User: The target is a DUF3791 domain-containing protein from an unclassified Fibrobacter, possibly just one domain of it, and the binder is an antibody Fv.

Target: MCTAKELEFSVFVIHKLASAWGKTPAEVYAVLNDTKILDDYLIPCYDTLHTMGSEAVTAELTDFARERGVAV

Starting design: VH: QVQLVQSGAELKKPGASVKLSCKASGYTFTDYKISWVKQATGQGLEWIGEIEPKTGKTYYNEKFKGRATLTADKSTSTAYMELRSLRSEDSAVYFCARSGYFTGFDIWGTGTTVTVSS VL: DIQMTQSPSSLSASVGDRVTITCKASDHVTGSLAWYQQKPGQAPRLLISGASKLQTGVPSRFSGSGTGKDYTLTISSLQPEDFATYYCQQYLLFPLTFGGGTKVEIK

This is the structural model for those sequences.
């Protein structure tokens, strides 16, 4: 169950990761969805993640993706 | 000019170890990952693993885990690969290669030939 | 692990021919796909990254396309210097994996 705030934050994060990863937002979404990072981490941890700066959240999600085997 | 210069050819016996070097120049060493790639004579390319020189973090191909060790020396801008318990199947050219995050390997070393024979 | 299957394993073509090499991934790689050219005794050279992004200094006769699992390298008009072995590589998930290669020879 994704609130409007969780949706807006997820879109913001996907665009930040797109810039950092050199991919389109659609490609980033596909990676996060296929690896379950979107449903298992980004959305459930909204309360913590949305309070971080954009550089910090980008670094945190990149580290998490690497732990899930994404070659970032 | 951006380049990766690799150490010279190695002749080893089975069971020995080898440590190969890959010296970077012309760019900020800690801004890029270094991967190692194996190519046996007349064969394809096989990824061994990568290292982030900034952090020392590594990721290994399972086929080489336990035998390969990747390190980096930031002060000399040099990456190293040690391969232990050598076998004849390890005879190959070993390349180092640079990449950014989510990119192909844009700069390759010249390769180091390792020959393992009795 | 994502296996990369290249087709064909070798081909013969004439200067001026249009050459197509395909690469099929065993799972979606979402455009994290590179193409390399390798001549005998040399290191590979990156031609294309991101499935379709031509690298600086690579002639415009090279192009890449594809999505999901299916990717193609095209040489629109083969030149004498293009005789080489070509490899695809996925860089989405560890371990990074290469295709088996396609050797392009002159007819």
């Amino acid at each position: 169950m994704c609130t409007a705030k969780e949706l807006e934050f997820s879109v913001f994060v996907i665009h930040k990761l797109a810039s950092a990863w050199g991919k389109t937002p659609a490609e980033v979404y596909a990676v996060l969805n296929d690896t379950k990072i979107l449903d298992d981490y980004l959305i459930p941890c909204y309360d913590t993640l949305h309070t971080m700066g954009s550089e910090a959240v980008t670094a945190e999600l990149t580290d998490f993706a690497r732990e899930r085997g994404v070659a970032v | 000019q951006v380049q990766l210069v690799q150490s010279g050819a190695e002749l080893k016996k089975p069971g020995a170890s080898v440590k190969l070097s890959c010296k970077a120049s012309g760019y900020t060493f800690t801004d890029y990952k270094i991967s190692w790639v194996k190519q046996a004579t007349g064969q394809g390319l096989e990824w061994i693993g990568e290292i982030e020189p900034k952090t020392g973090k590594t990721y290994y191909n399972e086929k080489f885990k336990g035998r390969a060790t990747l390190t980096a020396d930031k002060s000399t801008s040099t990456a190293y690969m040690e391969l232990r318990s050598l076998r004849s199947e390890d005879s190959a050219v070993y390349f180092c290669a640079r990449s950014g995050y989510f990119t192909g390997f844009d700069i390759w070393g010249t390769g180091t030939t390792v020959t393992v024979s009795s | 692990d994502i296996q990369m299957t290249q087709s064909p394993s070798s081909l013969s073509a004439s200067v001026g021919d249009r050459v197509t090499i395909t690469c099929k991934a065993s799972d979606h790689v979402t455009g994290s796909l590179a193409w390399y050219q390798q001549k005998p005794g040399q290191a590979p050279r990156l031609l294309i990254s991101g499935a379709s992004k031509l690298q600086t200094g690579v002639p415009s006769r090279f192009s890449g396309s594809g999505t999901g699992k299916d990717y193609t390298l095209t040489i629109s008009s083969l030149q004498p210097e293009d005789f080489a072995t070509y490899y695809c590589q996925q860089y989405l998930l560890f371990p990074l994996t290469f295709g088996g290669g396609t050797k392009v020879e002159i007819k």

Where is the binding site?

Reply: It spans helical surfaces and loops, including the target's C-terminal tail, Gly69 to Val72. All structures and outcomes here are computed predictions, not experimental measurements. Numbering is sequential along each chain; binder residues carry VH or VL, and the rest are the target's.

Initially, VH Glu50 and VH Glu52 form salt bridges with Arg66, and VH Lys57 with Asp63. Both CDR3 loops lie against the tail, while VL CDR1 meets Lys23. Each trial is compared with the baseline, the best design so far.

User: What does VL Leu92Phe do?

Reply: It is predicted to weaken binding sharply. VL Leu92, in CDR3, makes a backbone-to-backbone hydrogen bond with Ala71, and the variant has no reliable pose. Phenylalanine has the same backbone, so that bond alone does not explain the loss; the ring may be too bulky here.

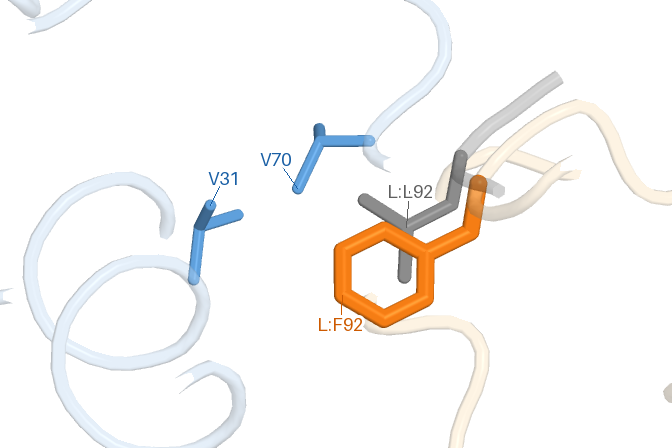
VL Leu92Phe near Val31 and Val70, with the old side chain gray, the new one orange and target residues blue. In every panel, a dashed line is a polar contact in that particular model; the text counts only contacts that most of the models share.

User: And next door, VL Leu93Glu?

Reply: This scores far below the baseline. The leucine rests against Val70, whereas with glutamate the complex cannot be placed confidently. A carboxylate is probably a poor partner for that nonpolar side chain.

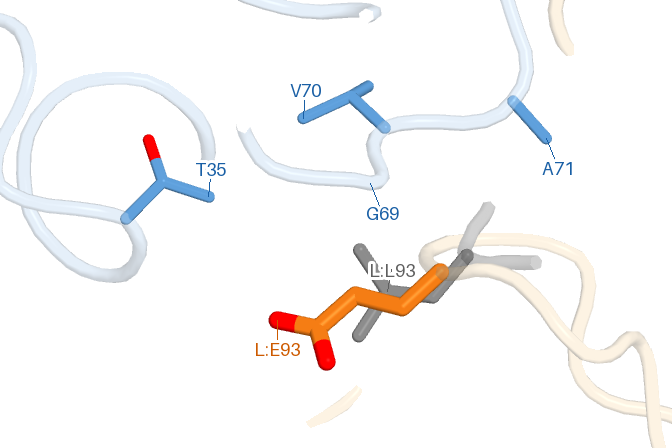
VL Leu93Glu with Thr35 and Gly69 to Ala71.

User: How does VH Glu50Arg fare?

Reply: It is computed to be highly unfavorable. VH Glu50, in CDR2, pairs with Arg66, and no dependable pose emerges after the swap. Reversing the charge likely turns attraction into repulsion.

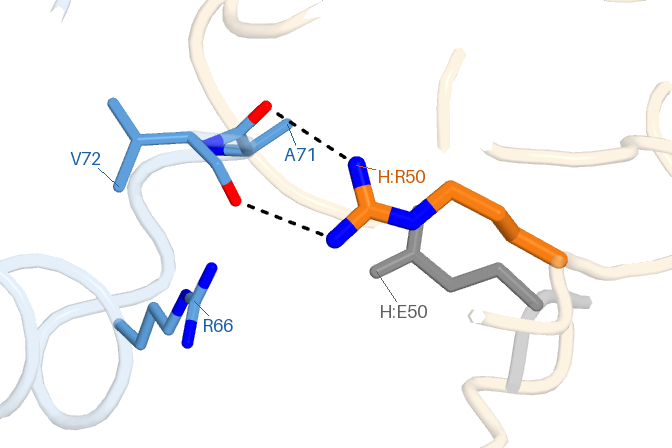
VH Glu50Arg with Arg66, Ala71 and Val72.

User: What about VH Glu50Met with VL Leu93Tyr/Leu96Phe?

Reply: Predicted affinity is much lower. The original residues supply the Arg66 salt bridge, packing against Val70 and a glancing touch on Ala71, respectively; the variant's pose is uncertain. Methionine cannot keep the salt bridge, a plausible cost, but the mutations' effects cannot be separated.

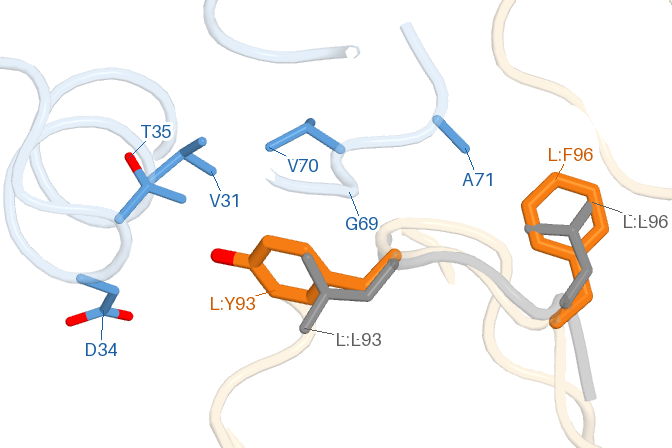
VL Leu93Tyr/Leu96Phe with Val31, Asp34, Thr35 and Gly69 to Ala71.

User: What happens with VL Phe94Tyr?

Reply: It is predicted to be severely damaging. This CDR3 phenylalanine lies against Arg66, Gly69, Val70 and Ala71, and its backbone hydrogen-bonds to that of Gly69. Tyrosine adds only a hydroxyl, yet leaves no trustworthy pose. The spot may lack room or a polar partner for it.

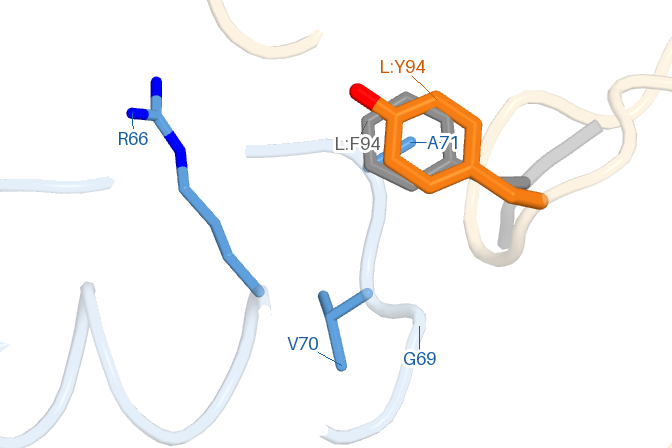
VL Phe94Tyr with Arg66 and Gly69 to Ala71.

User: And VL Gly31Tyr, in CDR1?

Reply: That scores below the baseline. The glycine only grazes Lys23, and the tyrosine variant has no settled pose. So faint a contact explains little, though the loop may need glycine's small size or flexibility.

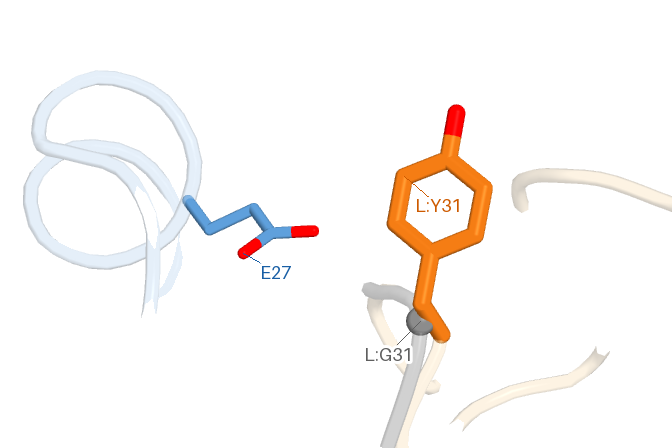
VL Gly31Tyr near Glu27.

User: What does VL Thr30Tyr do?

Reply: It is predicted to strengthen binding, and becomes the baseline. Threonine offers only a backbone hydrogen bond to Lys23. Tyrosine keeps that, settles against the target's Ala30 and hydrogen-bonds to Asp34. A long ring with a polar tip seems to suit a helix presenting a nonpolar patch beside an acid.

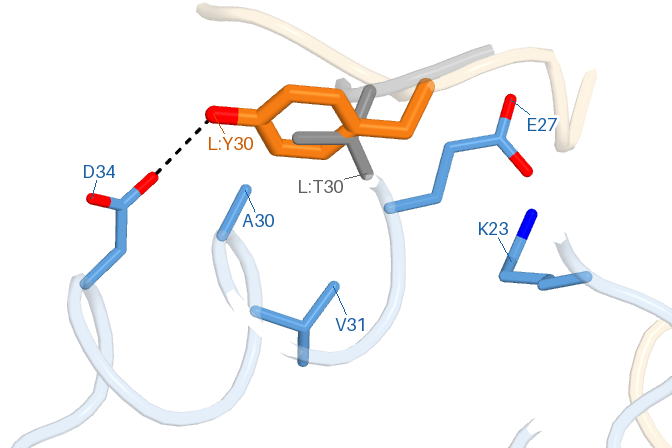
VL Thr30Tyr with Lys23, Glu27, Ala30, Val31 and Asp34.

User: How about VH Lys57Ile?

Reply: Predicted affinity falls steeply. The CDR2 lysine forms a salt bridge with Asp63, and with isoleucine the binding arrangement is unresolved. A shorter, uncharged side chain cannot replace that pairing, which probably helps anchor VH.

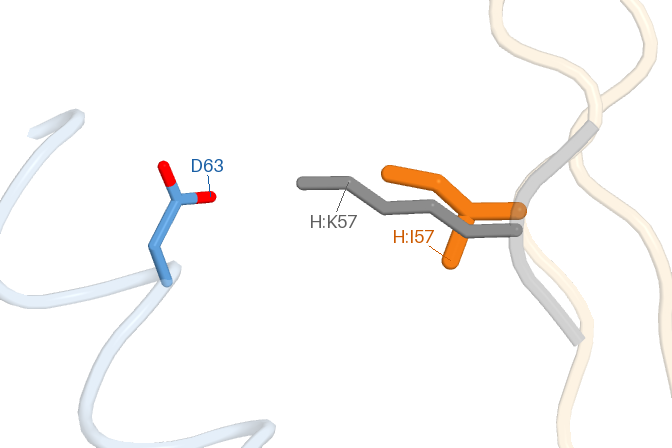
VH Lys57Ile near Asp63.

User: What comes of VH Tyr101Asn with VL Leu92Ile/Leu93Phe?

Reply: The combination is computed to be favorable, and all three mutations carry forward. VH Asn101, in CDR3, touches Val72 as the tyrosine did, and VL Ile92 retains the backbone bond with Ala71. VL Phe93 keeps Val70 and also reaches Thr35. Its broader nonpolar face could contribute, but no single mutation can be credited.

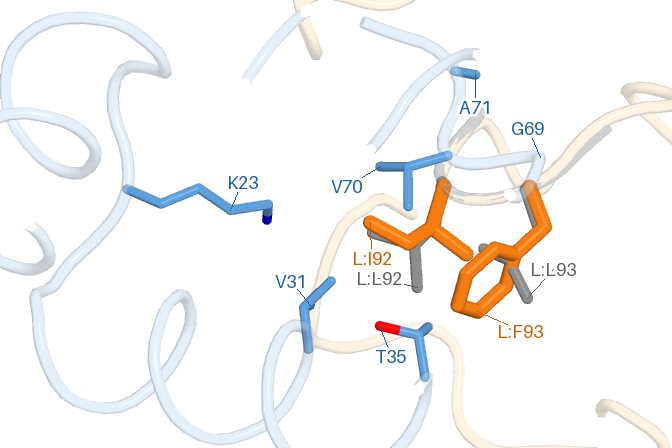
VL Leu92Ile/Leu93Phe with Lys23, Val31, Thr35 and Gly69 to Ala71.

User: And VL Tyr30Lys?

Reply: It is predicted to weaken binding. In the current baseline, the tyrosine lies along Ala30, Val31 and Asp34 and hydrogen-bonds to Asp34. Lysine keeps the backbone bond to Lys23, still touches Ala30 and forms a salt bridge with Asp34, but loses Val31. The ring's packing appears to be worth more than a charge pair.

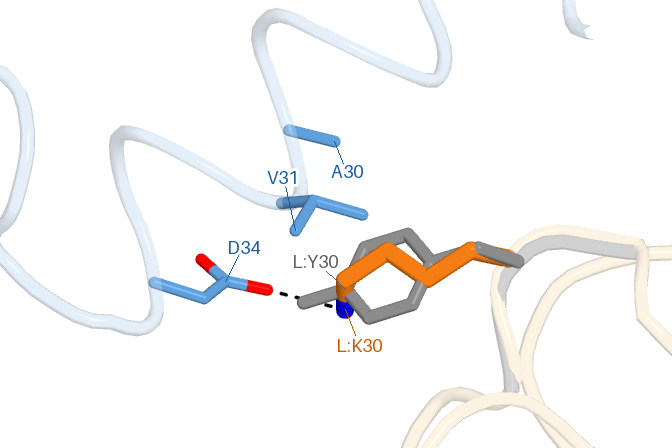
VL Tyr30Lys with Ala30, Val31 and Asp34.

User: What is the effect of VL Phe94Leu?

Reply: It is computed to be strongly unfavorable. Leucine preserves the Gly69 backbone bond and the Ala71 contact, but gives up packing against Arg66, Gly69 and Val70. Together with the tyrosine result, this suggests a close fit for a flat, wholly nonpolar ring.

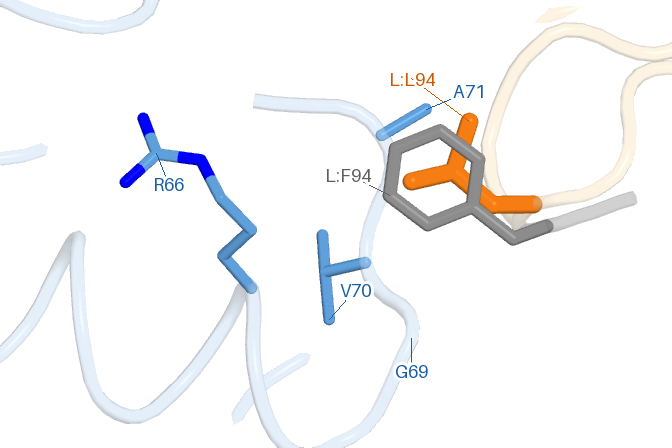
VL Phe94Leu with Arg66 and Gly69 to Ala71.

User: How does VH Asn101Asp compare?

Reply: Predicted affinity is lower. Asparagine touches Val72, whereas aspartate holds no consistent contact, and neighboring VH Phe102 loses Lys23 and Val70. The two side chains are similar in shape, so the negative charge is the likely cause, perhaps repelled by the target's terminal carboxylate.

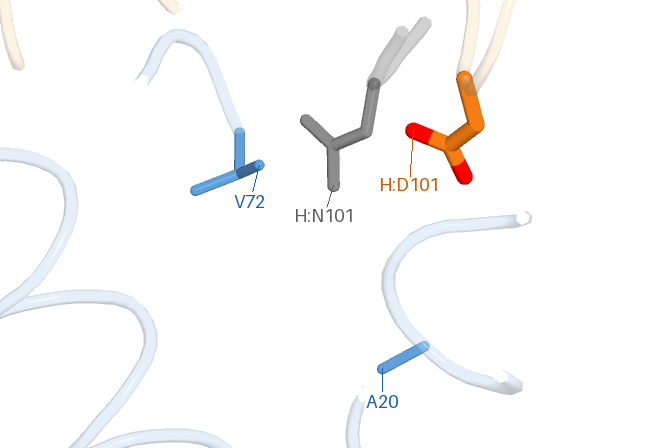
VH Asn101Asp near Ala20 and Val72.

User: What about VH Phe102Gly?

Reply: It is predicted to be advantageous, and joins the baseline. The CDR3 phenylalanine contacts Trp21, Lys23, Val70 and Val72; glycine instead makes a backbone-to-backbone hydrogen bond with Trp21. VH Asn101 now rests on Ala20 and hydrogen-bonds to its backbone, and VL Ile92 gains Val31, although VL Tyr30 loses its bond to Lys23.

Removing the ring may let the loop draw closer to the helix end. A side chain with extensive contacts can still stand in the way of a better fit.

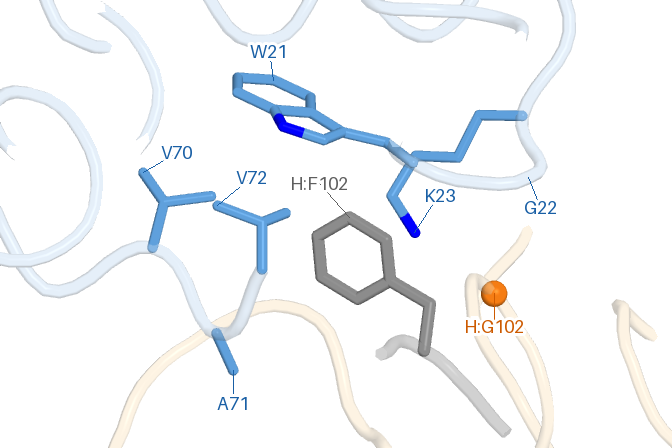
VH Phe102Gly with Trp21 to Lys23 and Val70 to Val72.

User: And VH Tyr59Met?

Reply: It is predicted to be tolerated, with about the same result, so the baseline stays. The CDR2 tyrosine brushes Arg66 and Gly69, and methionine brushes only Arg66. Such marginal contacts probably contribute little.

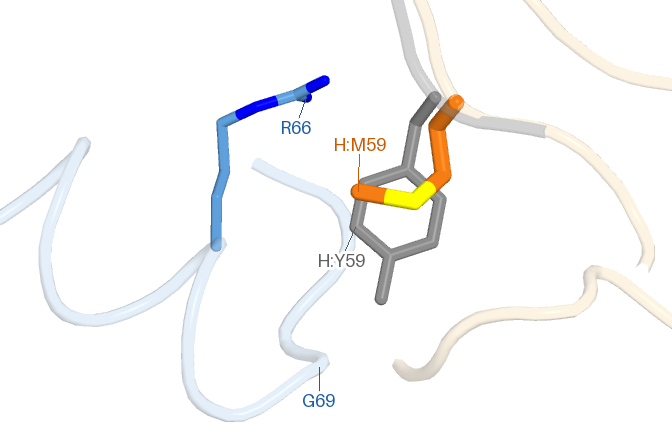
VH Tyr59Met near Arg66 and Gly69.

User: What does VH Asn101Met do?

Reply: It scores about level with the baseline, which keeps asparagine. Methionine still sits against Ala20 but lacks the hydrogen bond to its backbone. That bond seems dispensable, or nonpolar contact makes up for it.

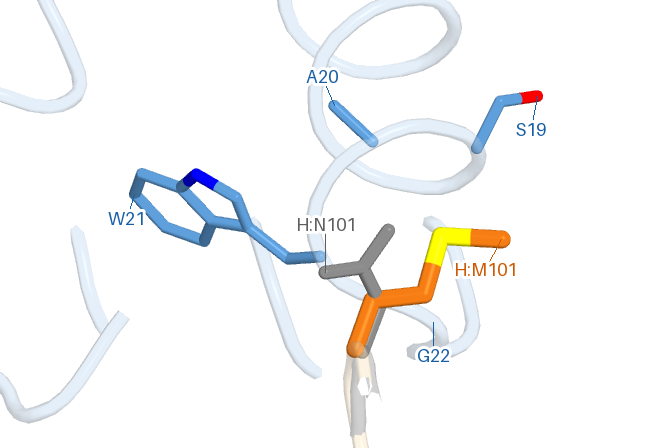
VH Asn101Met with Ser19 to Gly22.

User: How about VL Ile92Arg?

Reply: It is predicted to be very damaging. Isoleucine nestles against Lys23 and Val31 while its backbone bonds to Ala71; arginine yields no credible pose. It would put positive charge near Lys23 and, like phenylalanine, may be too large.

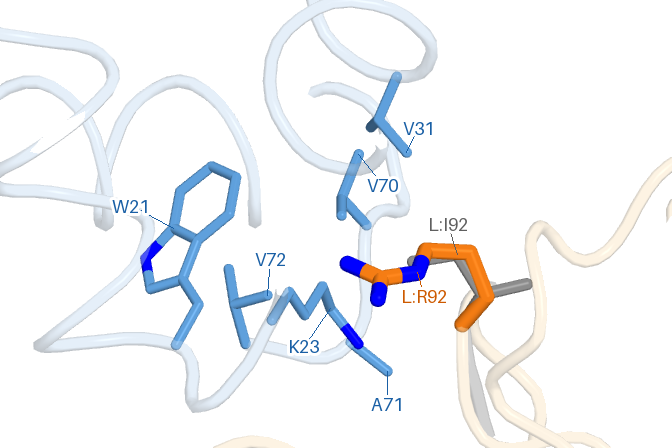
VL Ile92Arg laid onto the earlier design's pose, with Trp21, Lys23, Val31 and Val70 to Val72.

User: And VH Glu52Arg/Asn101Ile with VL Phe93Leu?

Reply: Together they score far below the baseline. VH Glu52 no longer has a stable contact in the baseline; arginine there hydrogen-bonds to the Val72 backbone but sits near the like-charged Arg66. VH Lys33 loses its own bond to Val72, along with its proximity to Arg66.

VH Ile101 touches Trp21 instead of Ala20, the bond between VH Gly102 and Trp21 disappears, and VL Leu93 keeps Val70 without Thr35. Repulsion, a shifted loop and reduced packing could each contribute, and this trial cannot distinguish them.

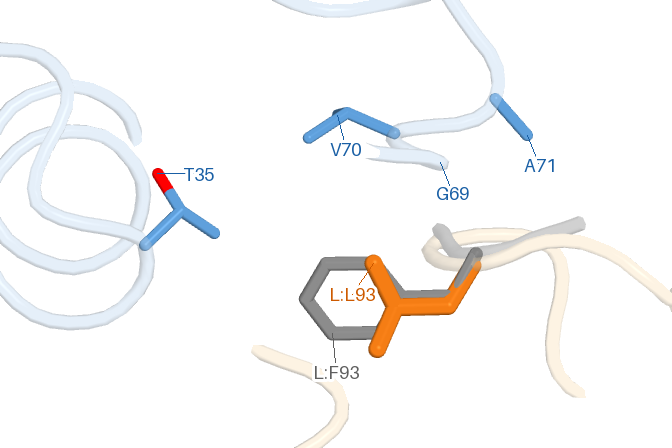
VL Phe93Leu with Thr35 and Gly69 to Ala71.

User: Which design is best overall?

Reply: The one carrying VH Tyr101Asn/Phe102Gly and VL Thr30Tyr/Leu92Ile/Leu93Phe. It scores far above the start, and its interface is predicted with confidence.

Final design: VH: QVQLVQSGAELKKPGASVKLSCKASGYTFTDYKISWVKQATGQGLEWIGEIEPKTGKTYYNEKFKGRATLTADKSTSTAYMELRSLRSEDSAVYFCARSGNGTGFDIWGTGTTVTVSS VL: DIQMTQSPSSLSASVGDRVTITCKASDHVYGSLAWYQQKPGQAPRLLISGASKLQTGVPSRFSGSGTGKDYTLTISSLQPEDFATYYCQQYIFFPLTFGGGTKVEIK

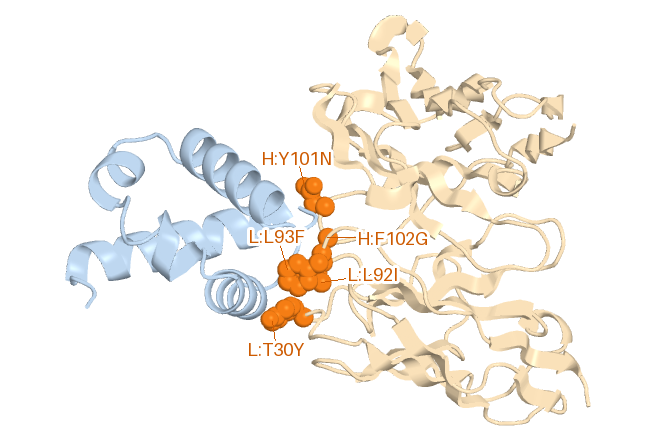
The whole final complex, with the target pale blue, the binder pale orange and side chains that differ from the start as orange spheres.

User: So what does this target want from a binder?

Reply: The predictions favor a nonpolar VL CDR3 that hydrogen-bonds to the tail's backbone at Gly69 and Ala71. That means phenylalanine at VL 94, where both tyrosine and leucine fare badly, and a compact aliphatic residue at VL 92. Phenylalanine at VL 93 spans Thr35 and Val70, though its benefit is never isolated.

Around that core, they favor complementary charges, VH Glu50 for Arg66 and VH Lys57 for Asp63, and VL Tyr30 along the helix bearing Ala30, Val31 and Asp34. In VH CDR3, they prefer glycine at VH 102, bonded to the Trp21 backbone, beside a neutral asparagine or methionine at VH 101.

They argue against breaking those salt bridges, introducing charge at VL 30, VL 92, VL 93 or VH 101, and placing a bulky ring at VL 31, VL 92 or VH 102.